# Shaping a minibinder against SdpR

Our target is the bacterial transcriptional repressor SdpR.

The target sequence: MYFNEALGALADPTRRKILKLLSKRNLSAGEIGRHFDITAPSLSHHLSVLLMAGLVNQSRQGRSLIYSLKPGAIEMVANKLLAIIKEPNK

The starting binder: MIPLLRRFVRELRAFVRLAERNSRGALRLLENIAIIITLFADLQGVNPDVPFPDPPGLTPDEREIGRLLRQLARIRRRALALIRRIRAL

Structure prediction before any mutation:
């Protein structure tokens, strides 16, 4: 997981709301999309950013792609920030 | 979750206090502090820009999370104020 990419992903309120949904249960892109008034390409972009940042996993269940919050990812970003704050030149 | 939030309150409050005295080079970390606190508030379903008192019927752990989130919201407000001052220079 890349810290700067994760923080960039987390700066967007839509992506934070996606992560909140996935903290409750695993969801397909269609299920996620029902919570937002955005186009399917825009949702696909948000999910791609979250995947590339290492904040979510994608897995296949039958014919569907299911997104899940990557276990420990949020805590890992939080702990890295705390480490940088204590020793900012390292 | 509660141990992480307690560490957050302790460490982020200390950093913001130092940055209020000497803000040199603090801007990006202050922005990241604001982002991460906003994420934790979002995950708990609260808006850190407005008061969010505890609803009735919470467990002791849920009340502690609310208390820690209110402390984090205050830290976030201080960080945002400092970011504004730095950017105005």
């Amino acid at each position: 997981m890349y810290f700067n990419e994760a923080l960039g992903a987390l700066a967007d309120p839509t992506r934070r709301k996606i992560l909140k949904l996935l903290s409750k249960r695993n969801l397909s892109a269609g299920e996620i999309g029902r919570h937002f008034d955005i186009t399917a390409p825009s949702l696909s972009h948000h999910l791609s950013v979250l995947l590339m940042a290492g904040l979510v996993n994608q897995s296949r269940q039958g014919r569907s792609l299911i997104y899940s919050l990557k276990p420990g990812a949020i805590e890992m970003v939080a702990n890295k920030l705390l480490a940088i704050i204590k020793e900012p030149n390292k | 979750m509660i141990p992480l939030l307690r560490r957050f309150v302790r460490e982020l409050r200390a950093f913001v206090r130092l940055a209020e005295r000497n803000s040199r080079g603090a801007l990006r970390l202050l922005e990241n502090i604001a982002i991460i606190i906003t994420l934790f508030a979002d995950l708990q379903g609260v808006n850190p820009d407005v008061p969010f008192p505890d609803p009735p019927g919470l467990t002791p752990d849920e009340r502690e999370i609310g208390r820690l989130l209110r402390q984090l919201a205050r830290i976030r407000r201080r960080a945002l104020a400092l970011i504004r001052r730095i950017r105005a220079l």

Every structure and outcome we discuss is a model's prediction, and none has been measured in the laboratory.

## Along the target's C-terminal helix

We begin with L29->F, in the binder's second helix, and computed binding goes down sharply against the starting design, our template until something outranks it. The leucine rests against the target's I84. The phenylalanine keeps that contact and adds I85, so the contacts alone don't explain the loss, though the ring may be too bulky here.

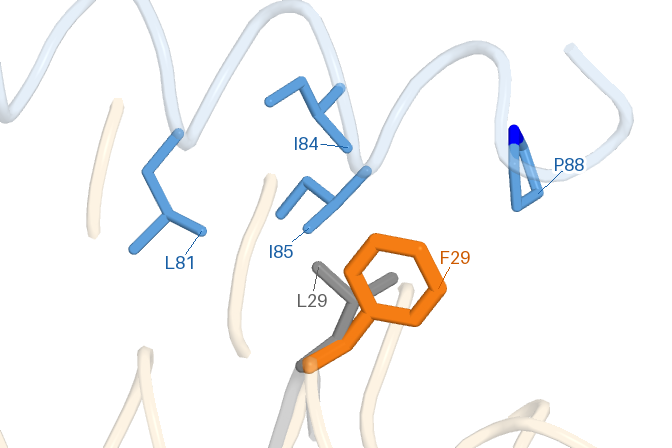
L29->F with the old side chain in gray, the new one in orange, and target residues L81, I84, I85 and P88 in blue. Throughout, dashed lines are the polar contacts of just the one model drawn; only those that persist from model to model count as bonds in the text.

Now take R7->Q/L12->W, both in the first helix. The predicted effect is strongly negative. The glutamine still lies against the target's L82 but lacks the arginine's hydrogen bond to N79. At position 12, contact shifts from target L82 to L81, and the binder's L4 loses target A78. With the mutations arriving together, we cannot divide the blame.

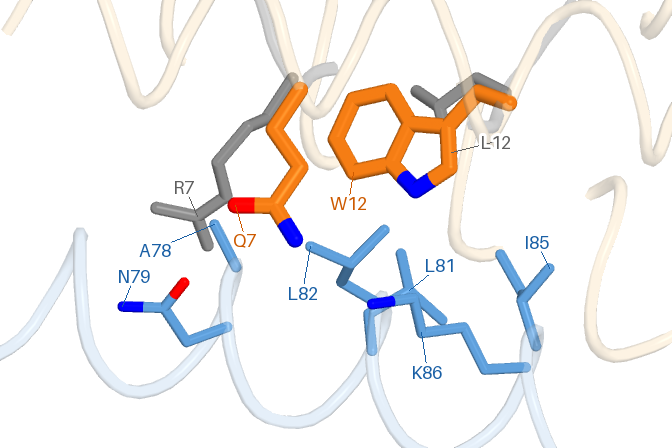
R7->Q/L12->W beside target residues including N79, L81 and L82.

Back in the second helix, L29->R is predicted to destabilize the complex severely. The arginine leaves the target's I84, reaches I85 and N89, and forms a hydrogen bond with the backbone of E87. Like the phenylalanine, it is larger than leucine and finds new partners to no benefit, which suggests that this position dislikes extra size.

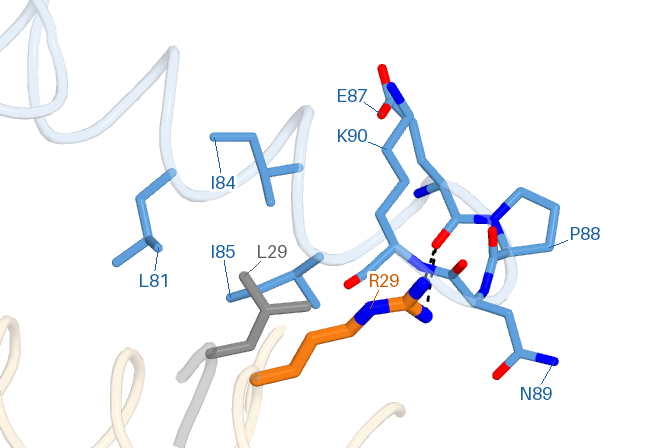
L29->R with the end of the target chain, including I84, I85, E87 and N89.

With F15->M/I36->K, which alters both the first and second helices, computed binding goes down steeply, and the mutant cannot be placed reliably on the target. In the template, F15 covers the target's I85 and I36 sits against its L81. Pushing a charged lysine into that greasy contact is plausibly costly, but losing the aromatic ring could matter too.

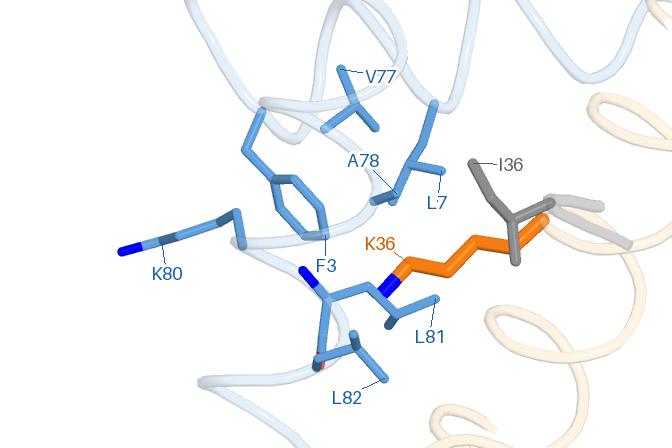
I36->K, laid onto the template's pose, among target residues including L7, V77, A78 and L81.

## On and off the binding face

Next comes A34->E, in the second helix, and it is predicted to stabilize the complex. Neither the alanine nor the glutamate keeps up any contact with the target, so the interface offers no explanation. The binder is rich in arginine, and an acidic side chain might improve its charge balance, but that is conjecture. This mutant becomes the template, and we carry E34 forward.

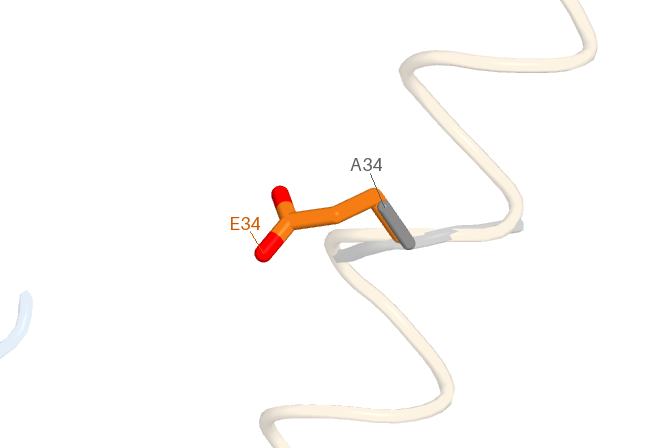
A34->E on the binder, with no target residue near enough to be drawn.

On that template, R7->Y/G45->E has a strongly negative predicted effect. No dependable bound arrangement emerges, so we can reason only from the old contacts. The binder's R7 hydrogen-bonds to target N79 and leans on L82, while G45, in a loop, just grazes target K20. Tyrosine may fail to replace that bond, or the loop may need glycine's flexibility.

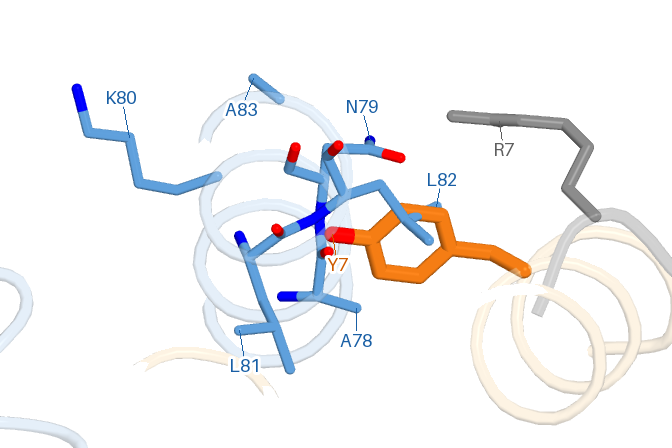
R7->Y, superimposed on the template's pose, near target residues including N79 and L82.

The pair L12->R/L29->F is predicted to destabilize the complex greatly. In this template the binder's L12 only brushes target L82 and I85, and the arginine finds no lasting partner. The phenylalanine trades target I84 for L81 and I85. Since L29->F fares badly alone in the starting design, it could account for the loss, and we learn little about R12.

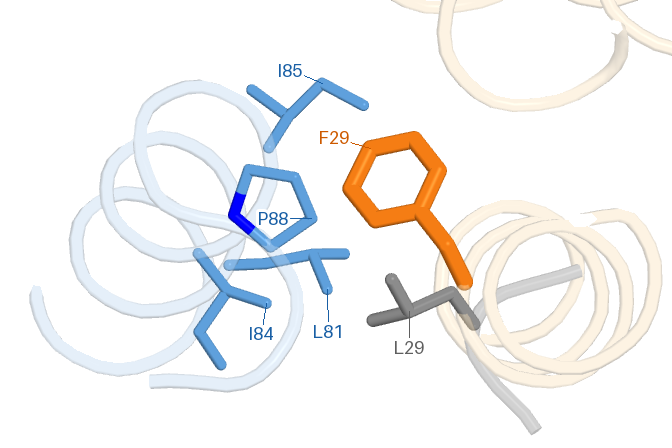
L29->F next to the target's L81, I84, I85 and P88.

Now we change position 7 by itself, with R7->H, and computed binding goes down a long way. The histidine holds on to the target's L82, but the hydrogen bond to N79 disappears, as does the contact between binder L4 and target A78. Here we can pin the loss on one mutation. The likely reason is that arginine's length and its guanidinium group let it reach N79 while its stem lies along L82.

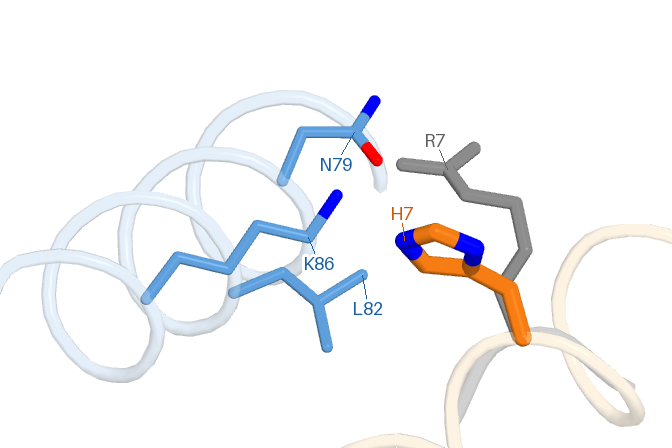
R7->H facing target residues N79, L82 and K86.

## The face of the binder's second helix

For N32->F, the predicted effect is heavily negative. The asparagine sits against the target's L7, and the phenylalanine touches F3 and L81 as well. That might look like a good hydrophobic match, but the binder's I35, one turn along, loses its own contact with target L7. The ring may be displacing a neighbor that already fits well.

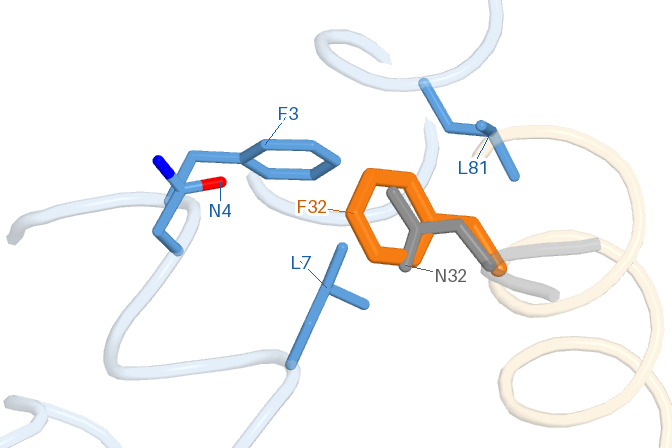
N32->F surrounded by the target's F3, N4, L7 and L81.

Farther along the helix, L39->I/F40->V sends computed binding far down, leaving no trustworthy model of the complex. In the template, L39 nestles among target L10, R16 and I74, and F40 meets I74 and A78. Both replacements stay hydrophobic, but they branch close to the backbone, and valine is much smaller than phenylalanine. Shape and reach probably matter, although we cannot say at which position.

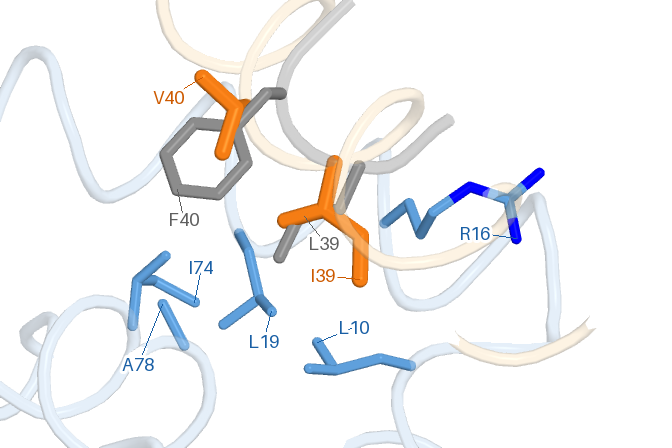
L39->I/F40->V with target residues L10, R16, L19, I74 and A78.

The mutation I33->L is predicted to destabilize the complex, though less severely than the losses so far. The isoleucine presses on the target's I85, whereas the leucine only skims L81. The binder's I36 picks up target L7, which apparently does not compensate. These side chains are isomers, so the position of the branch seems to decide whether I85 is covered.

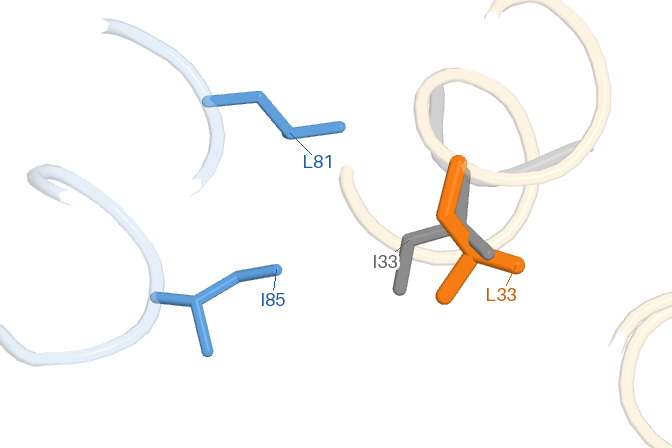
I33->L alongside the target's L81 and I85.

At the end of this helix we have L43->F, and its predicted effect is large and negative. The leucine touches the target's K20 and I74. The phenylalanine keeps K20 but exchanges I74 for L19 and S23, and the binder's T38 comes away from target R16. One reading is that making room for the ring disturbs the seating of this end of the helix.

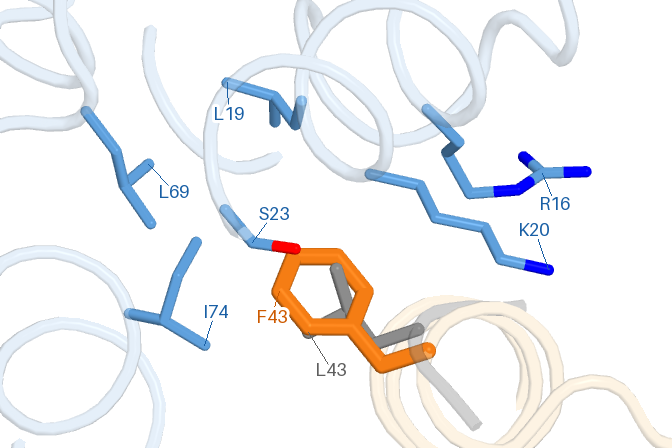
L43->F among target residues including R16, L19, K20, S23 and I74.

## Across both binding helices

With R7->K/R28->I, computed binding goes down markedly. The lysine preserves the positive charge and the contact with target L82, yet misses the hydrogen bond to N79. In the second helix, R28 lightly touches target N4, and the isoleucine has no consistent partner. Binder residues F8, F15 and I33 gain target I85, P88 and L81, respectively, without rescuing the mutant. The result fits a need for arginine at position 7, although R28->I may contribute.

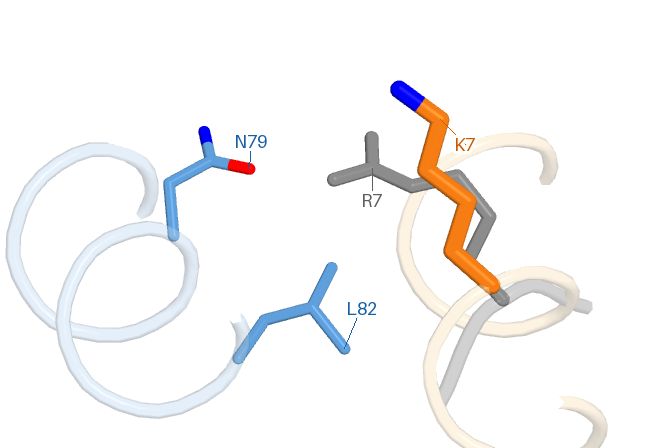
R7->K next to target residues N79 and L82.

Now consider I35->A, in the middle of the second helix. It is predicted to destabilize the complex drastically, and the binder's placement becomes uncertain. The isoleucine spans L7, L10 and A11, a hydrophobic patch near the target's N-terminus. Alanine generally suits a helix, but its lone methyl group presumably cannot fill that space.

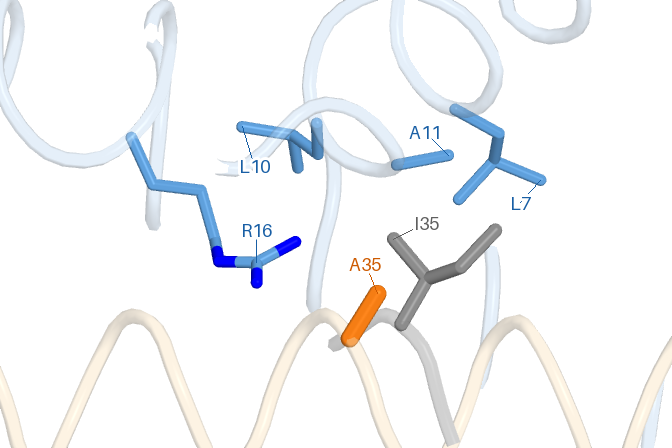
I35->A opposite the target's L7, L10, A11 and R16.

In the first helix, F15->V has a strongly negative predicted effect. The valine still touches the target's I85, as the phenylalanine does. The differences appear in the second helix, where L29 loses target I84 and I35 loses target L7. We can infer that the large ring helps position the rest of the binding face.

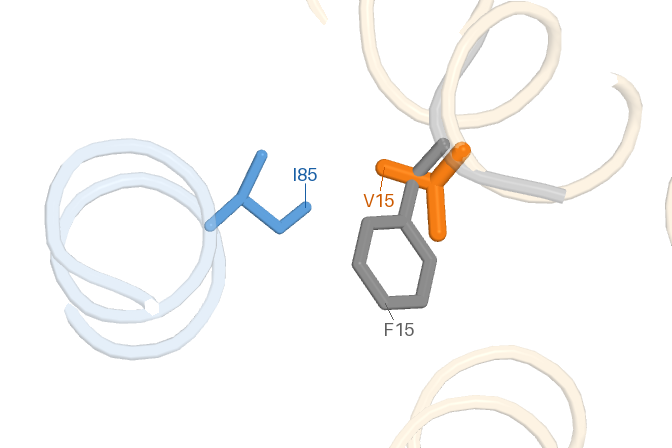
F15->V beside target residue I85.

With L12->A/L29->D, computed binding goes up. The binder's L12 has only glancing contact with target L82 and I85, and the alanine just brushes I85. At position 29, the aspartate lies against target I85 in place of I84. Meanwhile, binder F8 gains target L81 and binder I36 gains target L7, although binder F40 gives up target I74.

Smaller side chains may let the helices settle differently against the target, which would fit the poor showing of every mutant with a larger residue at either position. Neither mutation is tested alone, so the credit belongs to the pair, and both join E34 in the template.

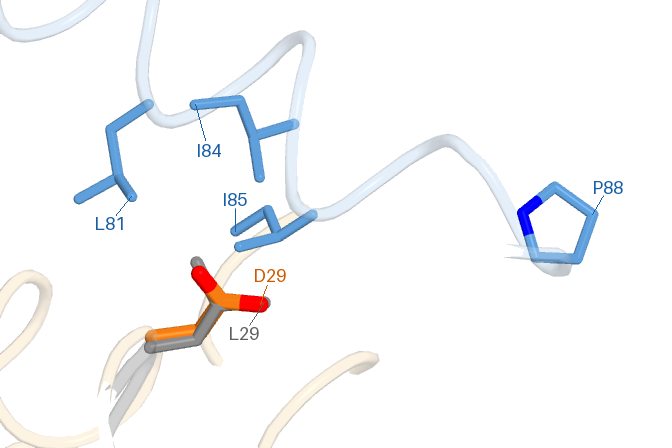
L29->D with the target's L81, I84, I85 and P88.

On this template, F8->K, in the first helix, is predicted to destabilize the complex badly, and no convincing bound structure remains. The phenylalanine lies across the target's A78, L81 and L82. All are nonpolar, so the lysine probably sacrifices a broad packing surface while bringing a charge that this patch cannot satisfy.

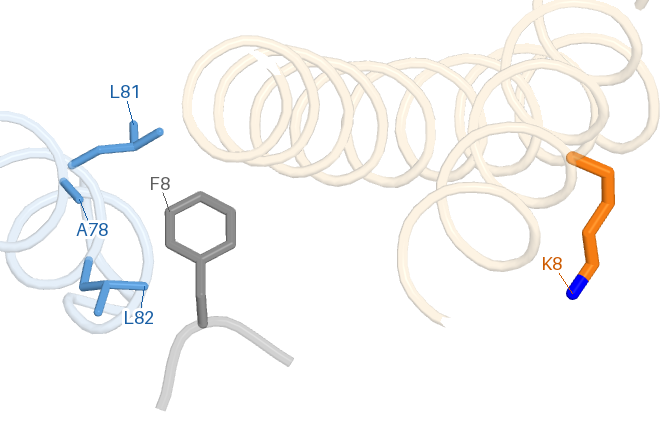
F8->K, placed on the template's pose, against target residues A78, L81 and L82.

## The interface as a whole

The best design of the series carries L12->A/L29->D/A34->E. Its computed binding is far better than that of the starting design, and its interface is modelled with confidence.

Its sequence: MIPLLRRFVREARAFVRLAERNSRGALRDLENIEIIITLFADLQGVNPDVPFPDPPGLTPDEREIGRLLRQLARIRRRALALIRRIRAL

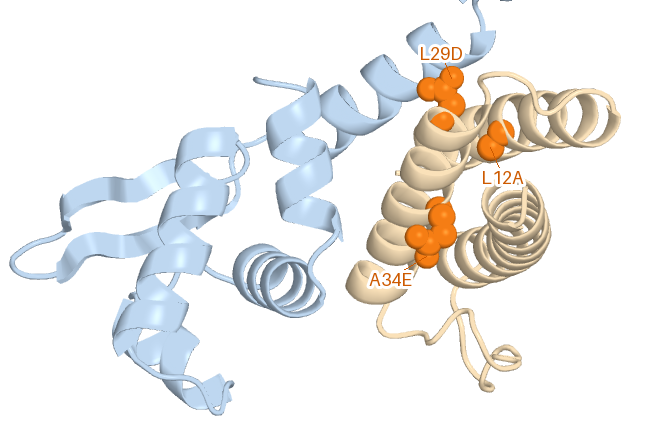
The whole final complex, with the target in pale blue, the binder in pale orange, and the side chains changed by L12->A/L29->D/A34->E as orange spheres.

So what does SdpR want from a binder? The predictions favor a closely fitted hydrophobic face. On the first helix, that means aromatic rings at position 8, over target A78, L81 and L82, and at position 15, over target I85. On the second, it means isoleucine at 33 for target I85, isoleucine at 35 for target L7, L10 and A11, and leucine at 43 for target K20 and I74. The binder's I36, L39 and F40 also look worth keeping, though that evidence comes only from paired mutations.

Among the polar contacts, the predictions favor arginine at position 7, the only residue tried there that shows the hydrogen bond to target N79. The binder's D42 forms a salt bridge with target R16, but no mutant tests its worth. Position 32 does better with asparagine than with a large ring. Alanine at 12 with aspartate at 29 is favored as a pair, and so is glutamate at 34, off the contact surface.

The predictions argue against charges in the hydrophobic center, extra bulk at 29, 32 or 43, and smaller side chains at 15 or 35. They also caution against chasing new contacts, since several mutants gain partners on this target while their computed binding goes down.